Fitting a nanobody to a surface that is both oily and charged

A binder at this site has to cover nonpolar side chains on helices and a neighbouring loop without stranding the charged groups among them. Shedding water favors the first kind of contact but is costly for a charge that finds no partner. The target is a Mu-like prophage FluMu N-terminal domain-containing protein from Alteromonadaceae.

Target sequence: MGHGVGPLQEPDMSETTDLTEYECVEPVSHNQKKYLPGAPISLSGKDAAPLLEIKAIKAPDVKTEPVAPVLSELEQLLAVIPDVIEDKANLTGSGLPLVEALTDAVGFDVSADMRNEAWTAFQAKDAE

Starting nanobody: QVQLVESGGGLVQAGDSLRLSCAASGRTRSIIAMAWFRQAPGKEREFVAAITWFGGNTYYADSVRGRFTISKDNAKNTVNLRMNSLKSEDTAIYYCAAITRPNNLPLYSPEAYDYWGQGTQVTVSS

Here is the predicted structure of the unmutated complex.
């Protein structure tokens, strides 16, 4: 956003800070204060959004209308892995799914870190 | 190709509890989320609850929050819906649904789900 006071266009919606209480899932530093997992933290919507995206905080159980739940990028990667790994041409020499094969399957850019996280989660599901 | 089979429906009294189960078979490794929807006569199909397979995150329609609990059993590839404090307005055919392909649709949207069960009837009498 990066828009404190623009000369234009933000609707006449409230510009006051509306804070919502969240629960930290991972250690969070905000406004020079550290919050441990399980601690409450009060954040504006814009400060909360990136932390929600990486799941460092979670929303309270009962509040106003929740954000529409969608599959995360990780969940979408996990959906395509079974098909991707059936073709050995889609694997690295060490047996990991190729980032480019995953990118083609999900339709968004996939980093090596995302591939590694998804692969680890996939193997944990299969390890029964 | 995934098959979903619901069970546990029936006739109960208002205030009772009931547990629905949905067993998945076939290519279950591709399942990333499962949900319950319901449809009462003359009404549109409505979202009830969803659970993501990785992480186990749960989501509920406001009309059932606090009364219904969705859960999963990884070993059996089964999703359950425990329904407490049932009301006559909970009467409907309950459908199990699964997501096996990536999409960016809301989990409460039926269009997000590519496999559906046949449905099981729940009837709540007063």
């Amino acid at each position: 956003m990066g828009h404190g006071v623009g000369p234009l266009q933000e609707p006449d919606m409230s510009e006051t800070t509306d804070l919502t209480e969240y629960e930290c899932v991972e250690p969070v530093s905000h406004n020079q204060k550290k919050y441990l997992p399980g601690a409450p933290i009060s954040l504006s919507g814009k400060d909360a959004a990136p932390l929600l995206e990486i799941k460092a905080i979670k929303a309270p159980d009962v509040k106003t209308e929740p954000v529409a739940p969608v599959l995360s990028e990780l969940e979408q990667l996990l959906a395509v892995i079974p098909d991707v790994i059936e073709d050995k041409a889609n694997l690295t020499g060490s047996g990991l799914p190729l980032v480019e094969a995953l990118t083609d399957a999900v339709g968004f850019d996939v980093s090596a870190d995302m591939r590694n996280e998804a692969w680890t989660a996939f193997q944990a599901k299969d390890a029964e | 190709q995934v098959q979903l089979v619901e069970s546990g429906g029936g006739l109960v009294q208002a205030g009772d509890s009931l547990r629905l189960s949905c067993a998945a078979s076939g290519r279950t490794r591709s399942i990333i989320a499962m949900a319950w929807f319901r449809q009462a006569p003359g009404k549109e199909r409505e979202f009830v609850a969803a659970i993501t397979w990785f992480g186990g995150n749960t989501y509920y329609a406001d009309s059932v929050r606090g009364r219904f609990t969705i859960s999963k059993d990884n070993a059996k590839n089964t999703v359950n819906l425990r329904m407490n404090s049932l009301k006559s307005e909970d009467t409907a055919i309950y459908y199990c649904a699964a997501i096996t392909r990536p999409n960016n649709l809301p989990l409460y949207s039926p269009e997000a789900y590519d496999y559906w069960g046949q449905g099981t009837q729940v009837t709540v009498s007063s």

All structures and binding outcomes here are computed predictions, with no measurements behind them. Residues are numbered sequentially along each chain, not by an antibody scheme. Every substitution is in the binder, and each round is compared with the working design, the best so far.

Round 1. Y59 in CDR2 rests on target P69, and Y108 in CDR3 lies against target A68 and P69. Is Y59L+Y108P predicted to improve binding?

Result: No, it is a predicted regression, and no reliable pose emerges. Aromatic rings pack well on proline, so losing them may matter, as may the backbone constraint of the new proline.

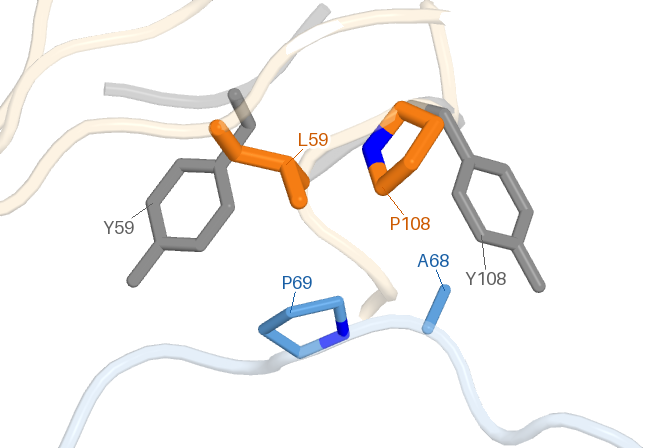
Y59L+Y108P beside target A68 and P69, with old side chains in gray, new ones in orange and target residues in blue. Here and below, any dashes link polar atoms that lie close in one sampled model; the text goes by what most predictions agree on, which may be fewer bonds.

Round 2. In CDR3, N104 hydrogen-bonds to target Q76, while L107 packs against target P69 and L71 and forms a backbone hydrogen bond with that proline. Keep, cut or indifferent on N104L+L107H?

Result: Cut; predicted binding worsens, and the binder cannot be placed with confidence. Leucine cannot make the side-chain hydrogen bond, and histidine may be too polar for the nonpolar patch.

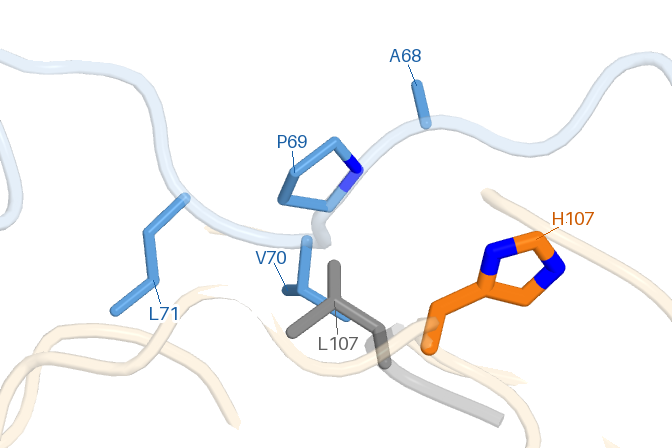
L107H beside target A68, P69, V70 and L71.

Round 3. Y59 covers target P69, and I99 in CDR3 leans on target L71. How does Y59G+I99T alter the modelled interaction?

Result: It is diminished, with no trustworthy pose. Both substitutions remove nonpolar surface facing the target loop, and either could be responsible.

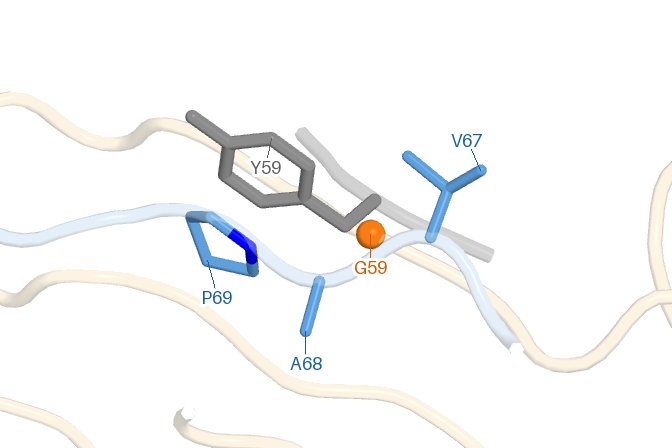
Y59G near target V67, A68 and P69.

Round 4. A33 in CDR1 only grazes target L71, and N103 in CDR3 brushes target L71 and Q76. Gain, loss or no change from A33W+N103D?

Result: A predicted loss, with the binding geometry left uncertain. Tryptophan may be too bulky here, or aspartate may be unwelcome near an acidic target.

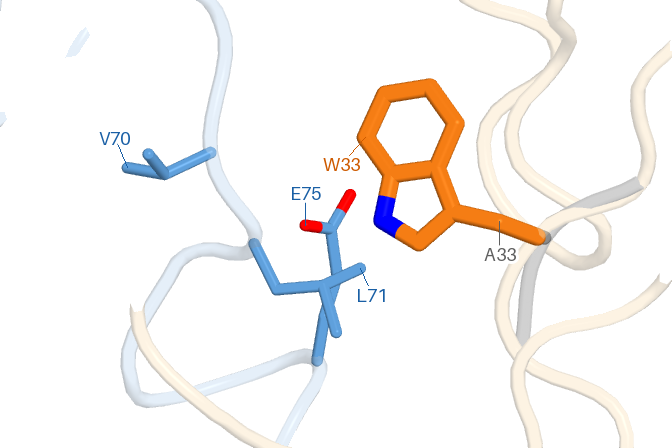
A33W, laid onto the earlier design's pose, with target V70, L71 and E75.

Round 5. R27 in CDR1 forms salt bridges with target D83 and E86, and Y59 sits on target P69. Is R27K+Y59L a good idea or a bad one?

Result: A bad idea; predicted binding drops and no dependable pose is found. Lysine keeps the charge but lacks arginine's broad guanidinium group, which may help span neighbouring carboxylates. Y59L could equally be the cause. The starting sequence remains the working design.

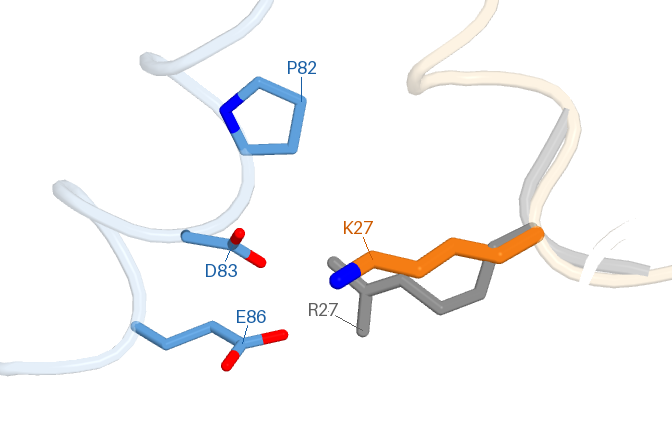
R27K, laid onto the earlier design's pose, with target P82, D83 and E86.

Round 6. F54 in CDR2 packs against target L78 and K125, while T100 in CDR3 is in slight contact with target A79. Does F54V+T100N improve predicted binding?

Result: Yes, and both substitutions enter the working design. V54 nestles against target L74, E75 and L78, while N100 stays marginal. In CDR1, R29 gains packing on target P82, and S30 gains a hydrogen bond to the backbone of target A79. The smaller valine may let the binder settle against the helix, though its effect is not isolated.

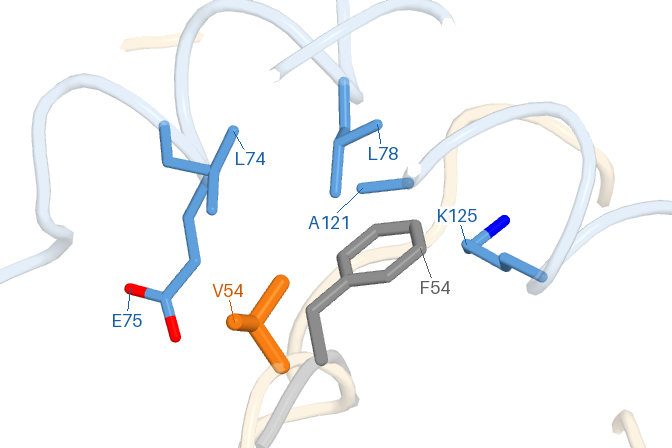
F54V among target L74, E75, L78, A121 and K125.

Round 7. W53 in CDR2 lies against target K125. What is the call on W53D: keep, cut or indifferent?

Result: Cut; modelled binding worsens. D53 still packs on target K125 and adds a salt bridge to it, but binder R29 loses its packing on target P82. An exposed ion pair may not repay the loss of a large ring, and nearby target E128 could repel the aspartate.

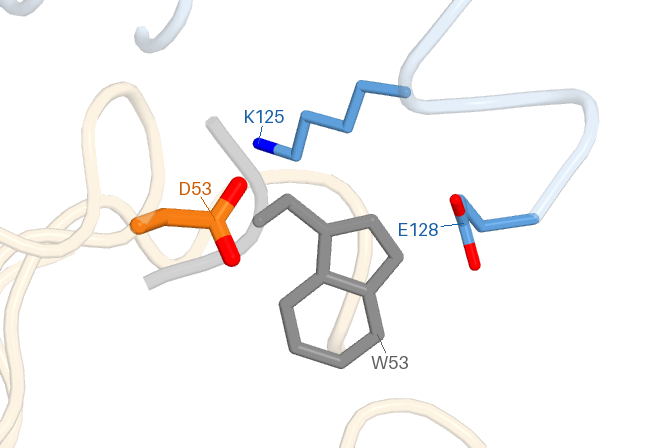
W53D with target K125 and E128.

Round 8. R27 pairs with target D83 and E86, and I31 in CDR1 just reaches target K125. What does R27K+I31A do to the interaction?

Result: The predicted interaction is greatly diminished, and no convincing pose remains. A second setback involving R27K suggests that charge alone is insufficient there, although I31A could also disturb the shape of CDR1.

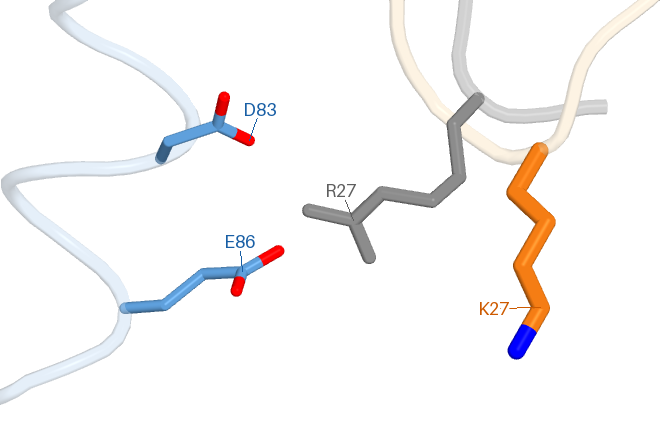
R27K with target D83 and E86.

Round 9. In CDR3, L105 skims target P69 and V70, and P106 packs on target A68. Does L105E+P106N bring a gain, a loss or no change?

Result: A predicted gain, and both are carried forward. E105 remains peripheral and N106 still rests on target A68, so the contacts do not explain the improvement.

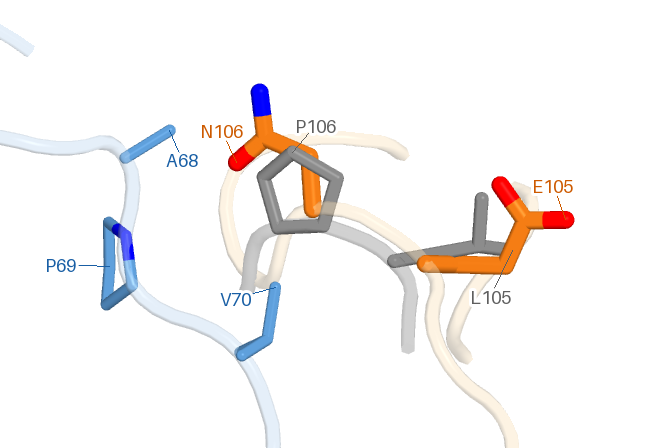
L105E+P106N beside target A68, P69 and V70.

Round 10. A33 has no lasting contact with the target in the working design. Is A33L a good or bad idea for binding?

Result: A bad idea; expected affinity falls. L33 makes no steady contact either, while binder R29 loses its packing on target P82 and binder S30 loses its hydrogen bond and packing with target A79. Extra bulk probably displaces CDR1, which would also fit the round containing A33W.

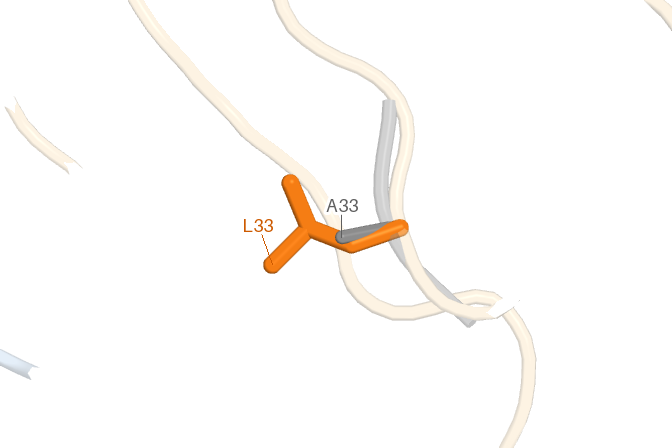
A33L, with no target residue close enough to be drawn.

Round 11. T52 in CDR2 packs against target E75 and hydrogen-bonds to it. Is T52R an improvement?

Result: Yes, a large predicted improvement, and it joins the working design. R52 keeps the packing, forms a salt bridge with target E75 and hydrogen-bonds to the backbone of target V70. The pose shifts, bringing binder P102 onto target V106, while binder W53 loosens from target K125 and binder V54 leaves target L74 and E75. Arginine's length and charge probably let it engage helix and loop together, outweighing those losses.

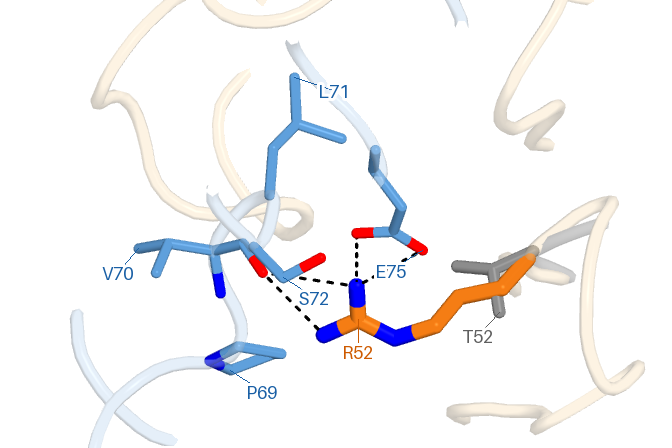
T52R, with the old binder laid onto the new pose, near target P69, V70, L71, S72 and E75.

Round 12. In CDR3, R101 lightly touches target L71 and A79, and S109 has no consistent target contact. Keep, cut or indifferent on R101K+S109T?

Result: Indifferent; predicted binding is about flat, so neither is adopted. The pose moves, but K101 makes the same faint contacts and T109 gains none. Conservative changes seem tolerable at these marginal positions.

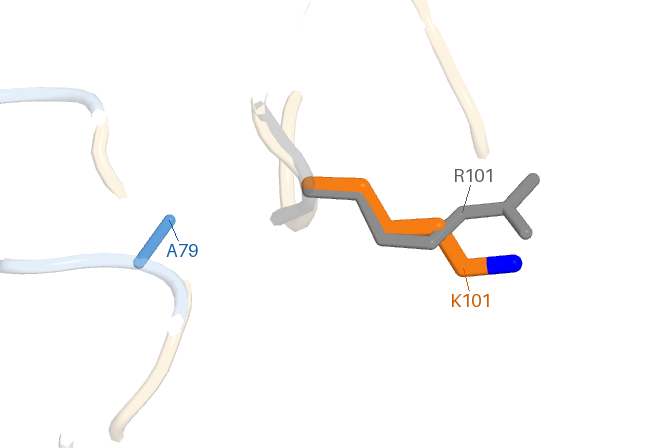
R101K near target A79, with the old binder laid onto the new pose.

Round 13. In CDR1, T28 grazes target K125, while S30 packs on target A79 and hydrogen-bonds to its backbone. How does T28M+S30A alter the interaction?

Result: It is sharply diminished in the prediction, with no credible pose. Losing the serine hydroxyl is a plausible cause, but the longer methionine may contribute.

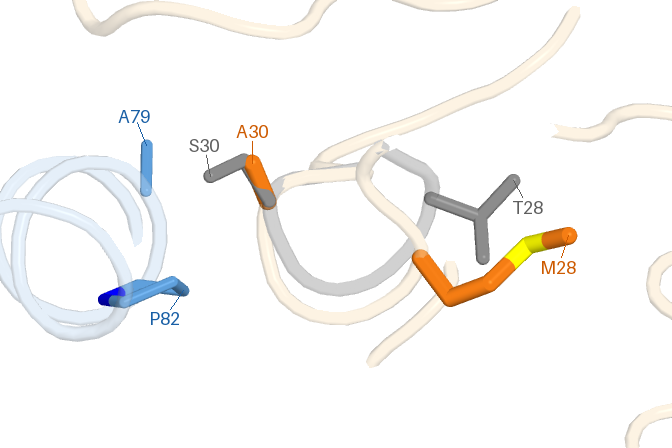
T28M+S30A, laid onto the earlier design's pose, with target A79 and P82.

Round 14. Y108 now packs on target P69. Gain, loss or no change from Y108L?

Result: Essentially no predicted change, and the working design keeps tyrosine. L108 still covers target P69. In a shifted pose, binder N104 regains its hydrogen bond to target Q76, while binder P102 leaves target V106. Nonpolar bulk seems sufficient at 108, so the setback in round 1 more likely reflects proline or Y59L.

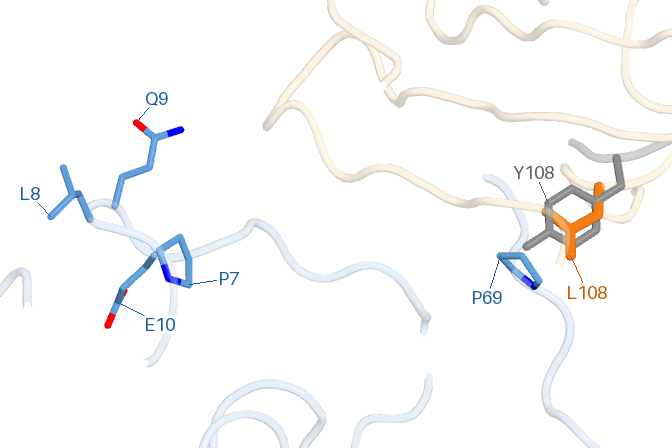
Y108L with target P7, L8, Q9, E10 and P69.

Round 15. W53 now only brushes target K125, and Y108 lies on target P69. Good idea or bad idea: W53D+Y108N?

Result: A bad idea; computed binding drops. D53 again packs and forms a salt bridge with target K125, but N108 has no steady contact. The pose changes, and packing is lost between binder S30 and target A79 and between binder N106 and target A68. W53D was unfavorable alone, and asparagine probably covers proline poorly.

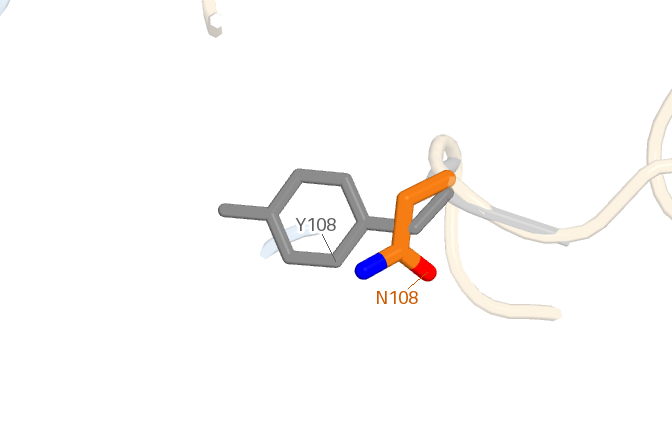
Y108N, with the old binder laid onto the new pose and no target residue close enough to be drawn.

Round 16. T28 makes glancing contact with target K125, as N104 does with target V70 and Q76. Does T28A+N104L improve binding?

Result: No, it is a predicted regression. The pose shifts, yet both new residues keep the same slight contacts, which leaves the decline unexplained.

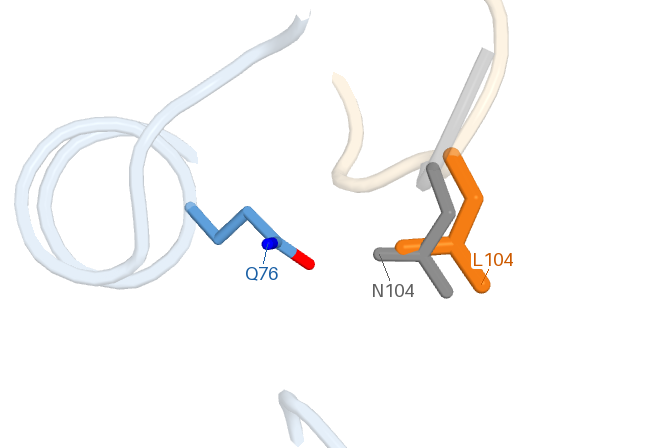
N104L beside target Q76.

The best design is the one reached in round 11, carrying T52R+F54V+T100N+L105E+P106N. It has a confidently modelled interface and is predicted to bind far better than the start.

Final nanobody: QVQLVESGGGLVQAGDSLRLSCAASGRTRSIIAMAWFRQAPGKEREFVAAIRWVGGNTYYADSVRGRFTISKDNAKNTVNLRMNSLKSEDTAIYYCAAINRPNNENLYSPEAYDYWGQGTQVTVSS

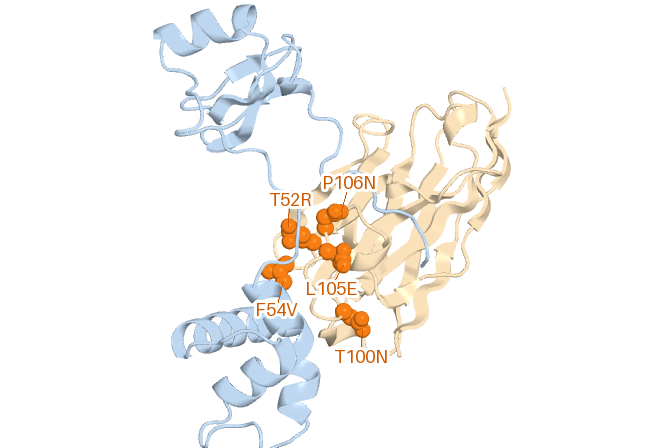
The whole final complex, with the target in pale blue, the binder in pale orange and side chains that differ from the start as orange spheres.

The predictions favor arginine facing this target's acids: binder R52 at target E75, R27 at target D83 and E86, and R29 at target D126. R52 has the clearest support, since it was introduced alone. Binder S30 supplies a small hydrogen-bond donor for the backbone of target A79.

Between these anchors, the favored design offers nonpolar packing. Binder I32, I99 and L107 gather around target L71, V54 meets target L78, and P102 meets target Q76, V80 and V106. Target P69 is covered by binder Y59, L107 and Y108, with leucine serving about as well at 108.

The predictions disfavor extra bulk at binder position 33 and aspartate at 53, despite its salt bridge. Lysine at 27, smaller residues at 59, alanine at 30, leucine at 104 and polar replacements at 99, 107 or 108 also look risky, although each was tested only alongside another substitution.